Changing a nanobody against a putative homing endonuclease

The target was a putative homing endonuclease from a viral metagenome, possibly a single domain of it: MRKLINKVSKKQAVLNAIWKRLFWQAIDEQFTTKGYTWCEMCGQSKLAGDLQPHHIKRRRRYNYVYENLRLECRKCHDKDTFGGGK

The starting nanobody, numbered sequentially rather than by an antibody scheme: QVKLEESGGGLVQAGGSLRLSCAASERTFSNYNVAWFRQAPGAEREFVAVIYRGGGITYYADSVKGRFTISRDNAKVTVYLQMNNLKREDTAVYFCAVARFIRITDPRRNIDYWGQGTQVTVSS

Structure prediction before any mutation:
Amino acid sequence: MRKLINKVSKKQAVLNAIWKRLFWQAIDEQFTTKGYTWCEMCGQSKLAGDLQPHHIKRRRRYNYVYENLRLECRKCHDKDTFGGGK
Amino acid sequence: QVKLEESGGGLVQAGGSLRLSCAASERTFSNYNVAWFRQAPGAEREFVAVIYRGGGITYYADSVKGRFTISRDNAKVTVYLQMNNLKREDTAVYFCAVARFIRITDPRRNIDYWGQGTQVTVSS
Repeated sequence: MRKLINKVSKKQAVLNAIWKRLFWQAIDEQFTTKGYTWCEMCGQSKLAGDLQPHHIKRRRRYNYVYENLRLECRKCHDKDTFGGGK
Repeated sequence: QVKLEESGGGLVQAGGSLRLSCAASERTFSNYNVAWFRQAPGAEREFVAVIYRGGGITYYADSVKGRFTISRDNAKVTVYLQMNNLKREDTAVYFCAVARFIRITDPRRNIDYWGQGTQVTVSS
């Protein structure tokens, strides 16, 4: 994140809050299932604080829904953003 | 793009064992997570097991846990499913599948490539 200033609209702030809630839902599902959390891209065990939610597909609609969320670690996030194949 | 070929299926008596193999055509296979699914006649394809490309994390469907073991040998570009103590309900066509990521609560949703399947038949 280019974290400097979070000058988002009220609408975007609501969407960000939904996304954060969905993140913790995904974390809870993993923990309930196996007793720990992991990166869904590489399969490495990670603490929840070392994971972030990523949109599976860029969409104009339905971006902030549970079905469009995956959990990934920083390394996989950077690779997906800058170098993941075609 | 990635071609998958399953092998090792066949006819086996209940209580017996089989080892399935999933071989890939490209070395980039090591960048994929690999899952096995199975499909009995008239049923939907169901998840069996997954092995992630990184830290060795595996996950199994409850129906096969303790009896099946998934493993991978990246040098041979192959993933294996060791099936022990087979039961009649394990009879199905078994498919390997690969994805860049897998959600275990919906593992079928984002599969990138499927194999053609190999038949496993368990007789009593």

All structures and binding effects here are model predictions, and experiments might show something different.

The first round combined Y52→F, G55→R and T105→E. The nanobody's Y52, in CDR2, hydrogen-bonded to target W38 and lay against E40, C42 and G43. Its G55 had no steady partner, and T105, in CDR3, rested on target E29. The variant underperformed in silico and could not be placed reliably on the target. Phenylalanine lacks the hydrogen-bonding hydroxyl, and a glutamate beside E29 invites repulsion, so either could have contributed.

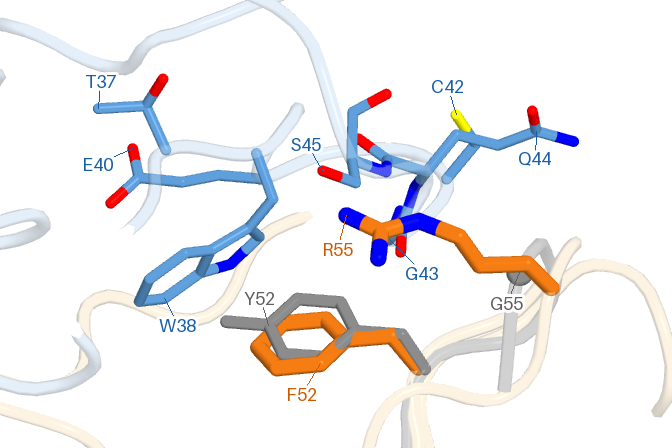
Y52→F and G55→R laid onto the parent's pose near target W38, E40 and C42, with old side chains gray, new ones orange and target residues blue. These views use one predicted model apiece and draw its polar contacts as dashes; the text goes by what most predictions agree on, which may be fewer bonds.

Next came R53→L, I57→S and N110→V. In CDR2, R53 sat near the like charge of target K79 and I57 leaned on target G43 and Q44, while N110, in CDR3, grazed target I56. Computed binding went down, with no dependable pose. Any relief of charge repulsion may have been outweighed by losing the nonpolar bulk of I57.

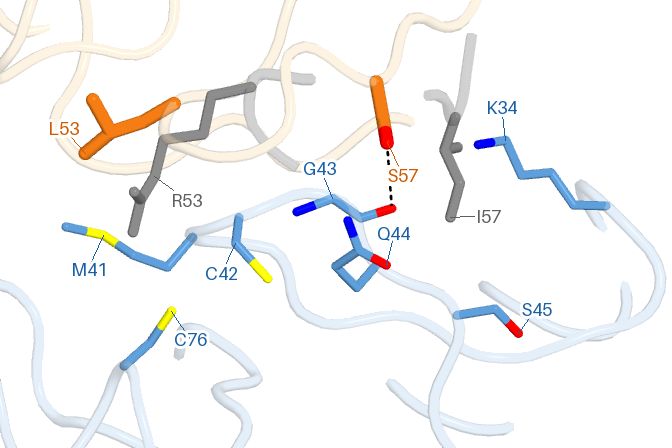
I57→S and R53→L with target M41, C42, G43 and Q44.

Round three changed consecutive CDR2 residues: Y52→K, R53→Y and G54→Y. Y52 and R53 had the neighbors just described, and G54 only brushed target C42. The predicted effect was negative, and the binding mode became uncertain. Lysine cannot supply the flat face of Y52, and the new rings may have crowded the loop.

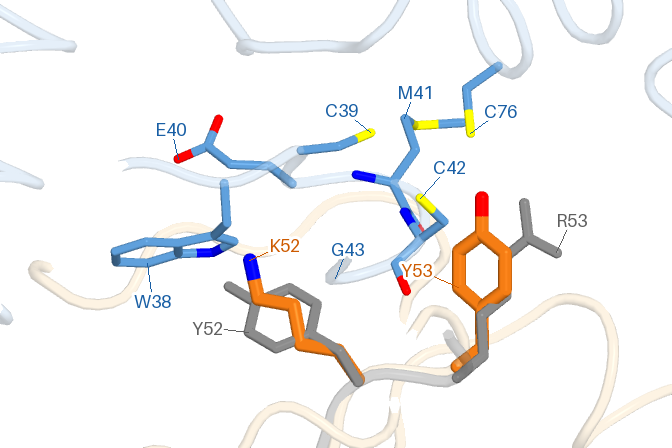
Y52→K and R53→Y overlaid on the parent's pose beside target W38, E40 and C42.

R103→M, T105→D and R109→Q followed, all in CDR3. R103 formed salt bridges with target E29 and E40 and hydrogen bonds to Y66 and the backbone of L69. T105 touched target E29, and R109 target E67. This design was inferior by the score and had no trustworthy placement. Removing positive charges and adding a negative one probably suited this acidic patch poorly.

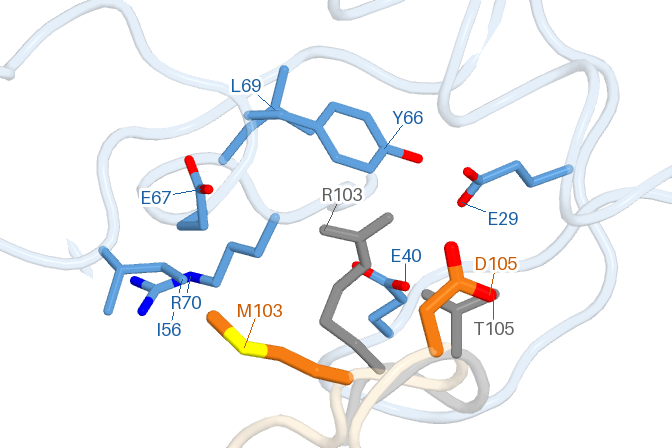
R103→M and T105→D laid onto the parent's pose among target E29, E40 and Y66.

Round five brought I57→T, Y59→R and R103→L. I57 lay on target G43 and Q44, Y59 skimmed target K34, and R103 held its polar network around target E29 and E40. The variant underperformed in silico, again without a settled pose. Leucine can make neither salt bridges nor side-chain hydrogen bonds, and an arginine at 59 might also have repelled K34.

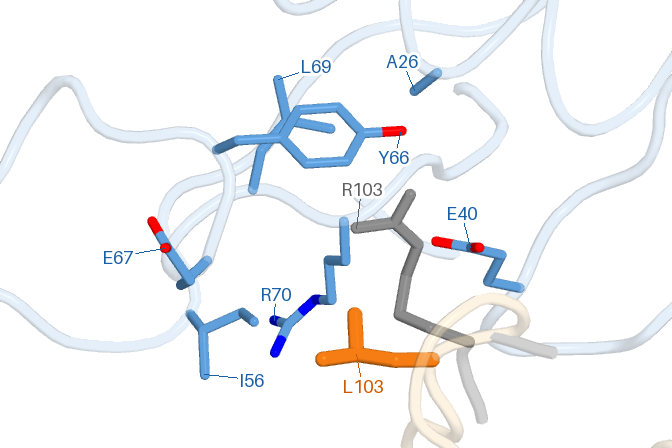
R103→L overlaid on the parent's pose near target E40, Y66 and L69.

The sixth round made G54→N, Y59→V and I102→L. G54 and Y59 had only glancing contact with target C42 and K34 respectively, while I102 formed a backbone-to-backbone hydrogen bond with target E40. Computed binding went up, and this became the parent. N54 lay against C42 and bonded to it through the backbone, V59 nestled against K34 and W38, and L102 kept the E40 bond. R103 added contacts with target L69 and the Y66 backbone, and R53 was no longer close to target K79. A closer fit of CDR2 seems a likely reason, though no one change could be credited.

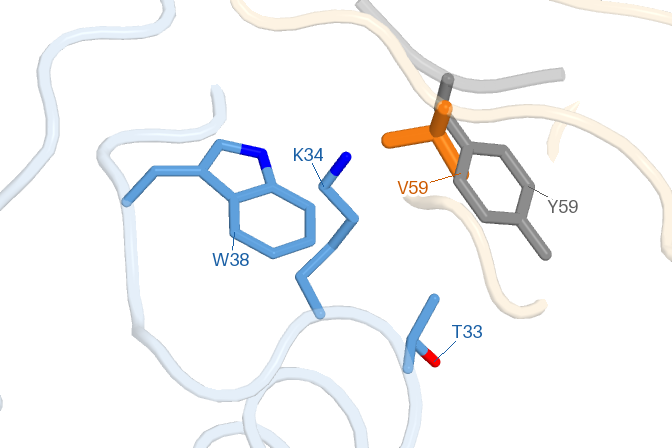
Y59→V with target T33, K34 and W38.

On that parent came N54→D, F101→Y and T105→S. N54 sat on target C42, F101 in CDR3 lay against target M41, I56 and R70, and T105 touched target E29. The result was superior by the score, and all three changes were carried forward. D54 kept its hold on C42 and reached target Q44, Y101 had the same neighbors as before, and S105 only grazed E29 and Y66. The nanobody's G55 gained a backbone bond to C42, while R53 lost one to the target's M41 backbone. Better backbone pairing along CDR2 may have helped.

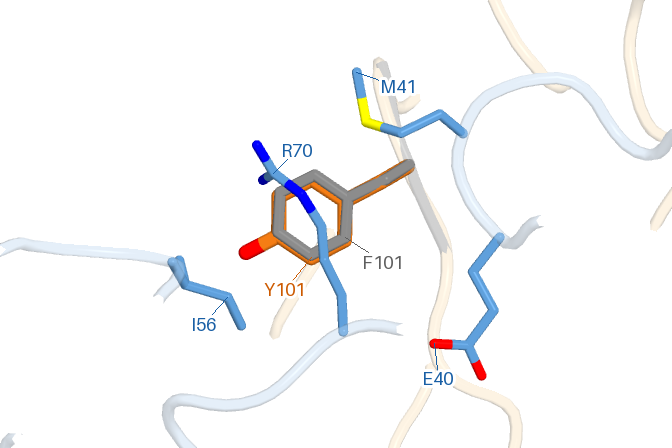
F101→Y with target M41, I56 and R70.

Round eight tried D54→M, V59→D and Y101→V. D54 adjoined target C42 and Q44, V59 rested on target K34 and W38, and Y101 covered target M41, I56 and R70. The predicted effect was strongly negative, leaving no credible pose. Valine was probably too short to replace the ring, and aspartate a poor partner for the face of W38.

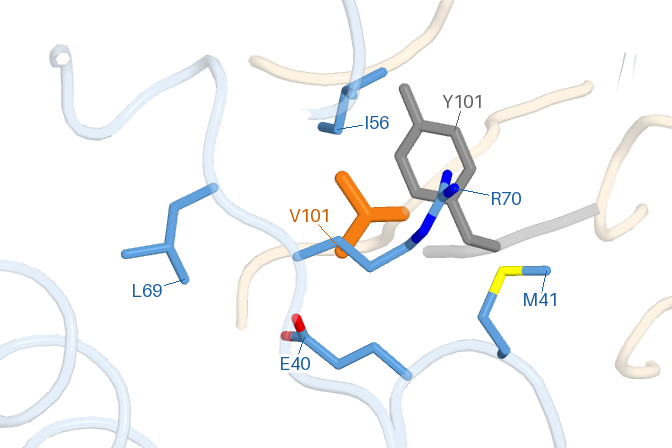
Y101→V with target M41, I56 and R70.

Round nine was Y101→F alone, removing the hydroxyl from the ring that lay on target M41, I56 and R70. It outperformed the parent in silico and replaced it. The neighbors were unchanged, so the contacts did not explain the gain, though a largely greasy patch may prefer a plain ring. This suggested that round seven had owed its gain to position 54, 105 or both.

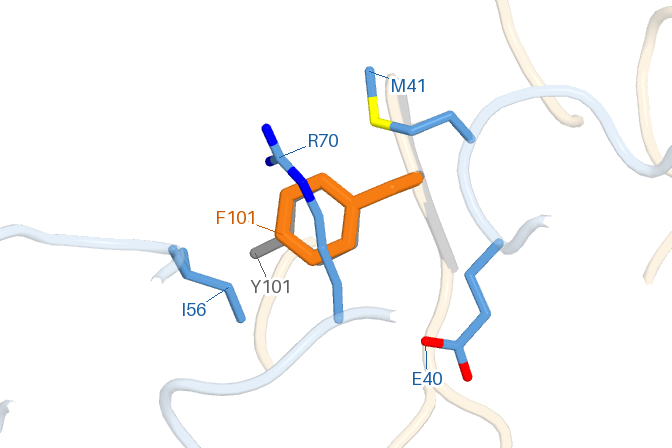
Y101→F beside target M41, I56 and R70.

Then came D54→N, G56→A and S105→T. D54 made backbone hydrogen bonds with target C42 and Q44, the nanobody's G56 brushed target G43, and S105 lightly touched target E29 and Y66. Computed binding fell sharply. N54 still bonded to C42 but left Q44 for G43, A56 remained marginal, and T105 pressed on E29. V59 lost target K34 and W38, and I104 lost E29, suggesting that both loops had shifted.

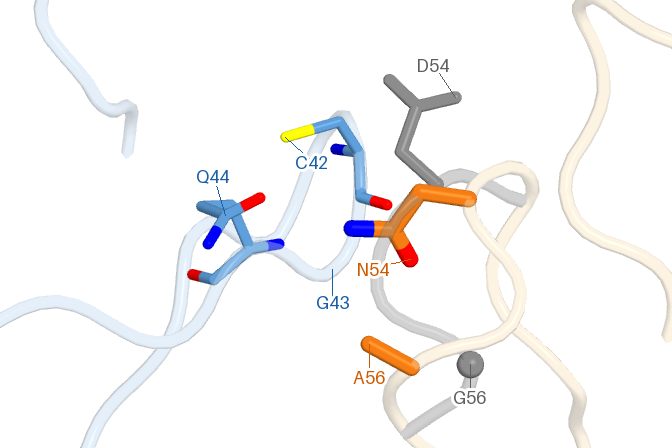
D54→N and G56→A along target C42, G43 and Q44.

Round eleven combined Y52→K, R53→Y and F101→I. Y52 lay against and hydrogen-bonded to target W38, R53 touched target C42 and was again near K79, and F101 covered target M41, I56 and R70. The variant was far inferior by the score and could not be positioned with confidence. Giving up the rings at 52 and 101 together plausibly weakened the grip of both loops.

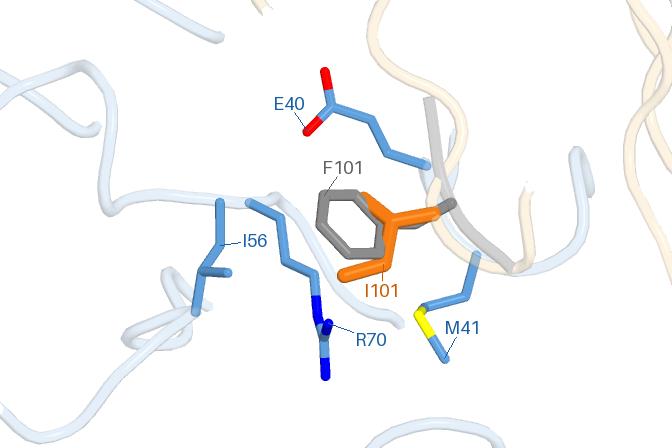
F101→I laid onto the parent's pose near target M41, I56 and R70.

T28→A, Y52→S and D54→N were next. T28, in CDR1, had no consistent contact, whereas Y52 spanned target W38, E40, C42 and G43, and D54 met target C42 and Q44. The design badly underperformed in silico, with its placement unresolved. Serine keeps a hydroxyl, but probably could not reach W38 or fill the ring's space.

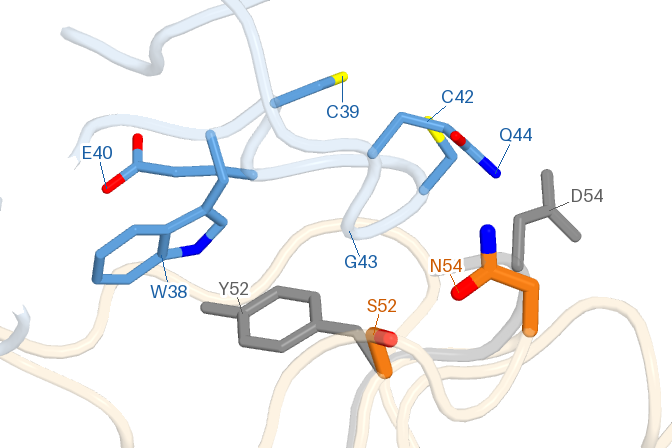
Y52→S and D54→N overlaid on the parent's pose by target W38, C42 and Q44.

Round thirteen made I57→N, L102→I and S105→T. I57 now lay against target Y36, W38, G43 and S45, L102 bonded through its backbone to target E40, and S105 skimmed target E29 and Y66. Computed binding stayed about level, and the parent was kept. N57 hydrogen-bonded to Y36 and the G43 backbone, I102 preserved the E40 bond, and T105 hydrogen-bonded to E29 and leaned on Y66. R53 regained its bond to the target's M41 backbone. These polar gains may have offset the nonpolar contact lost at 57.

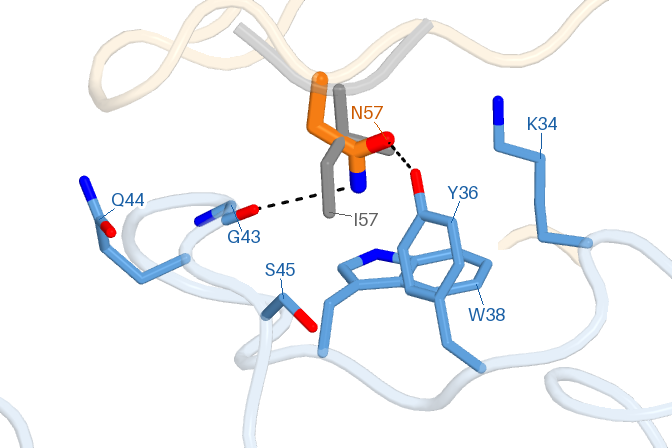
I57→N with target Y36, W38, G43 and S45.

Round fourteen introduced T28→R, G55→I and R100→N. T28 had no regular partner, G55 paired its backbone with target C42, and R100, in CDR3, grazed target E40 and M41. A large negative effect was predicted, and no reliable pose emerged. Glycine permits backbone angles that isoleucine resists, so the CDR2 turn may have been distorted.

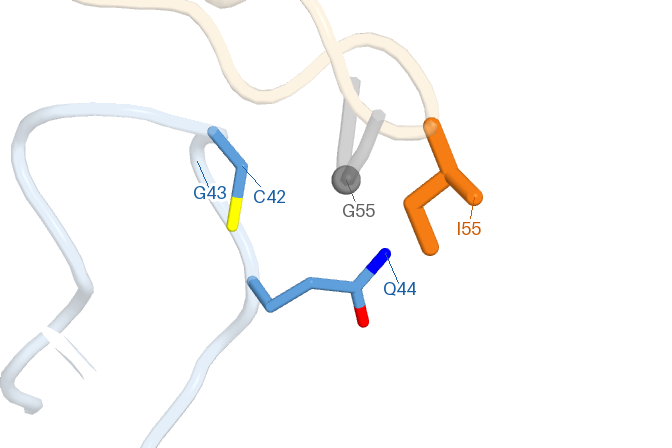
G55→I laid onto the parent's pose next to target C42, G43 and Q44.

Y52→F, L102→I and R109→Y came next. Y52 hydrogen-bonded to target W38, L102 to the target's E40 backbone, and R109 lay against target E67. Computed binding dropped steeply, and the docking was uncertain. Isoleucine at 102 had been tolerated before, so suspicion fell on the lost hydroxyl at 52 or the lost charge beside E67.

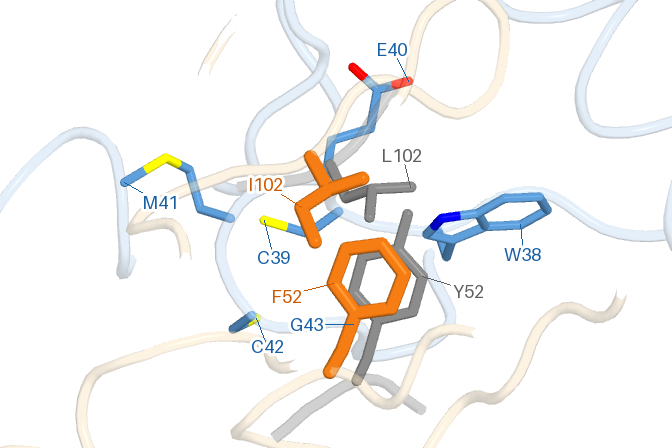
Y52→F and L102→I with target W38, E40 and C42.

Round sixteen made only S105→T, adding a methyl group to a residue at the fringe of target E29 and Y66. The variant was markedly inferior by the score. T105 pressed against E29, without the hydrogen bond seen in round thirteen. The contacts hardly explained so large a drop, but threonine may carry a cost here that other changes can offset.

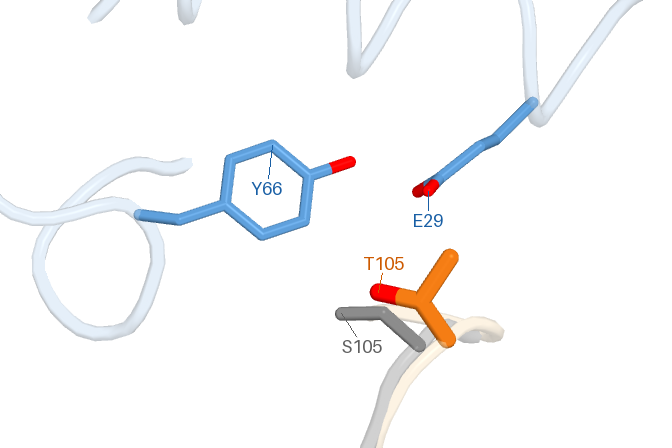
S105→T between target E29 and Y66.

Round seventeen combined R53→Y, I57→G and F101→M. R53 touched target C42, I57 lay on target Y36, W38, G43 and S45, and F101 on target M41, I56 and R70. The design underperformed heavily in silico and found no convincing pose. Glycine offers no side chain and methionine no rigid ring, so lost packing was a likely cause.

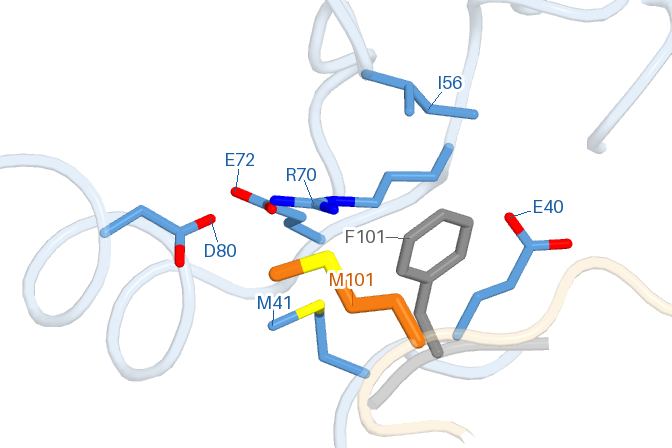
F101→M overlaid on the parent's pose beside target M41, I56 and R70.

The best design overall came from round nine and differed from the start by G54→D, Y59→V, I102→L and T105→S. It was far superior to the start by the score, with a confidently predicted interface.

Its sequence: QVKLEESGGGLVQAGGSLRLSCAASERTFSNYNVAWFRQAPGAEREFVAVIYRDGGITVYADSVKGRFTISRDNAKVTVYLQMNNLKREDTAVYFCAVARFLRISDPRRNIDYWGQGTQVTVSS

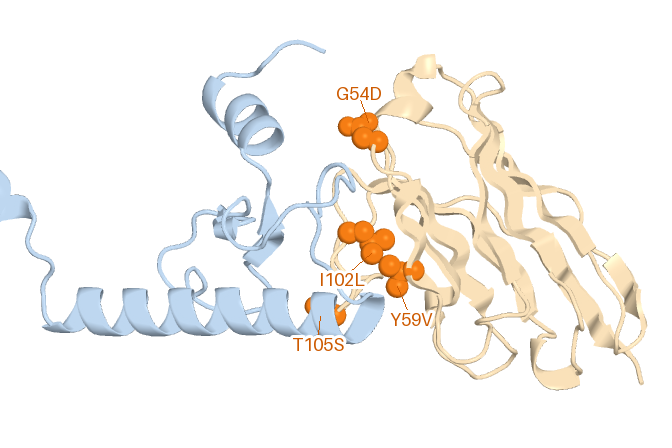
The whole final complex, with the target pale blue, the nanobody pale orange and the side chains that differ from the start as orange spheres.

The predictions favored a binder that gripped the target's loop from W38 to Q44 with both CDR2 and CDR3. Backbone hydrogen bonds ran from nanobody positions 54 and 55 to target C42 and from 102 to target E40, with N33 also bonding to the target's M41 backbone. Aspartate at 54, glycine at 55 and leucine or isoleucine at 102 suited this arrangement. The favored side chains were tyrosine at 52 for target W38, phenylalanine at 101 for target M41, I56 and R70, and arginine at 103 for target E29 and E40. Nonpolar residues at 57, 59 and 104 flanked W38, although a hydrogen-bonding asparagine at 57 was tolerated in one combination. Serine was preferred at 105.

The predictions argued against acids at 105, bulk at 55, an aliphatic residue at 101, and replacing Y52 or R103. Only the preferences for phenylalanine over tyrosine at 101 and serine over threonine at 105 rested on single changes; the rest were inferred from combinations and modelled contacts.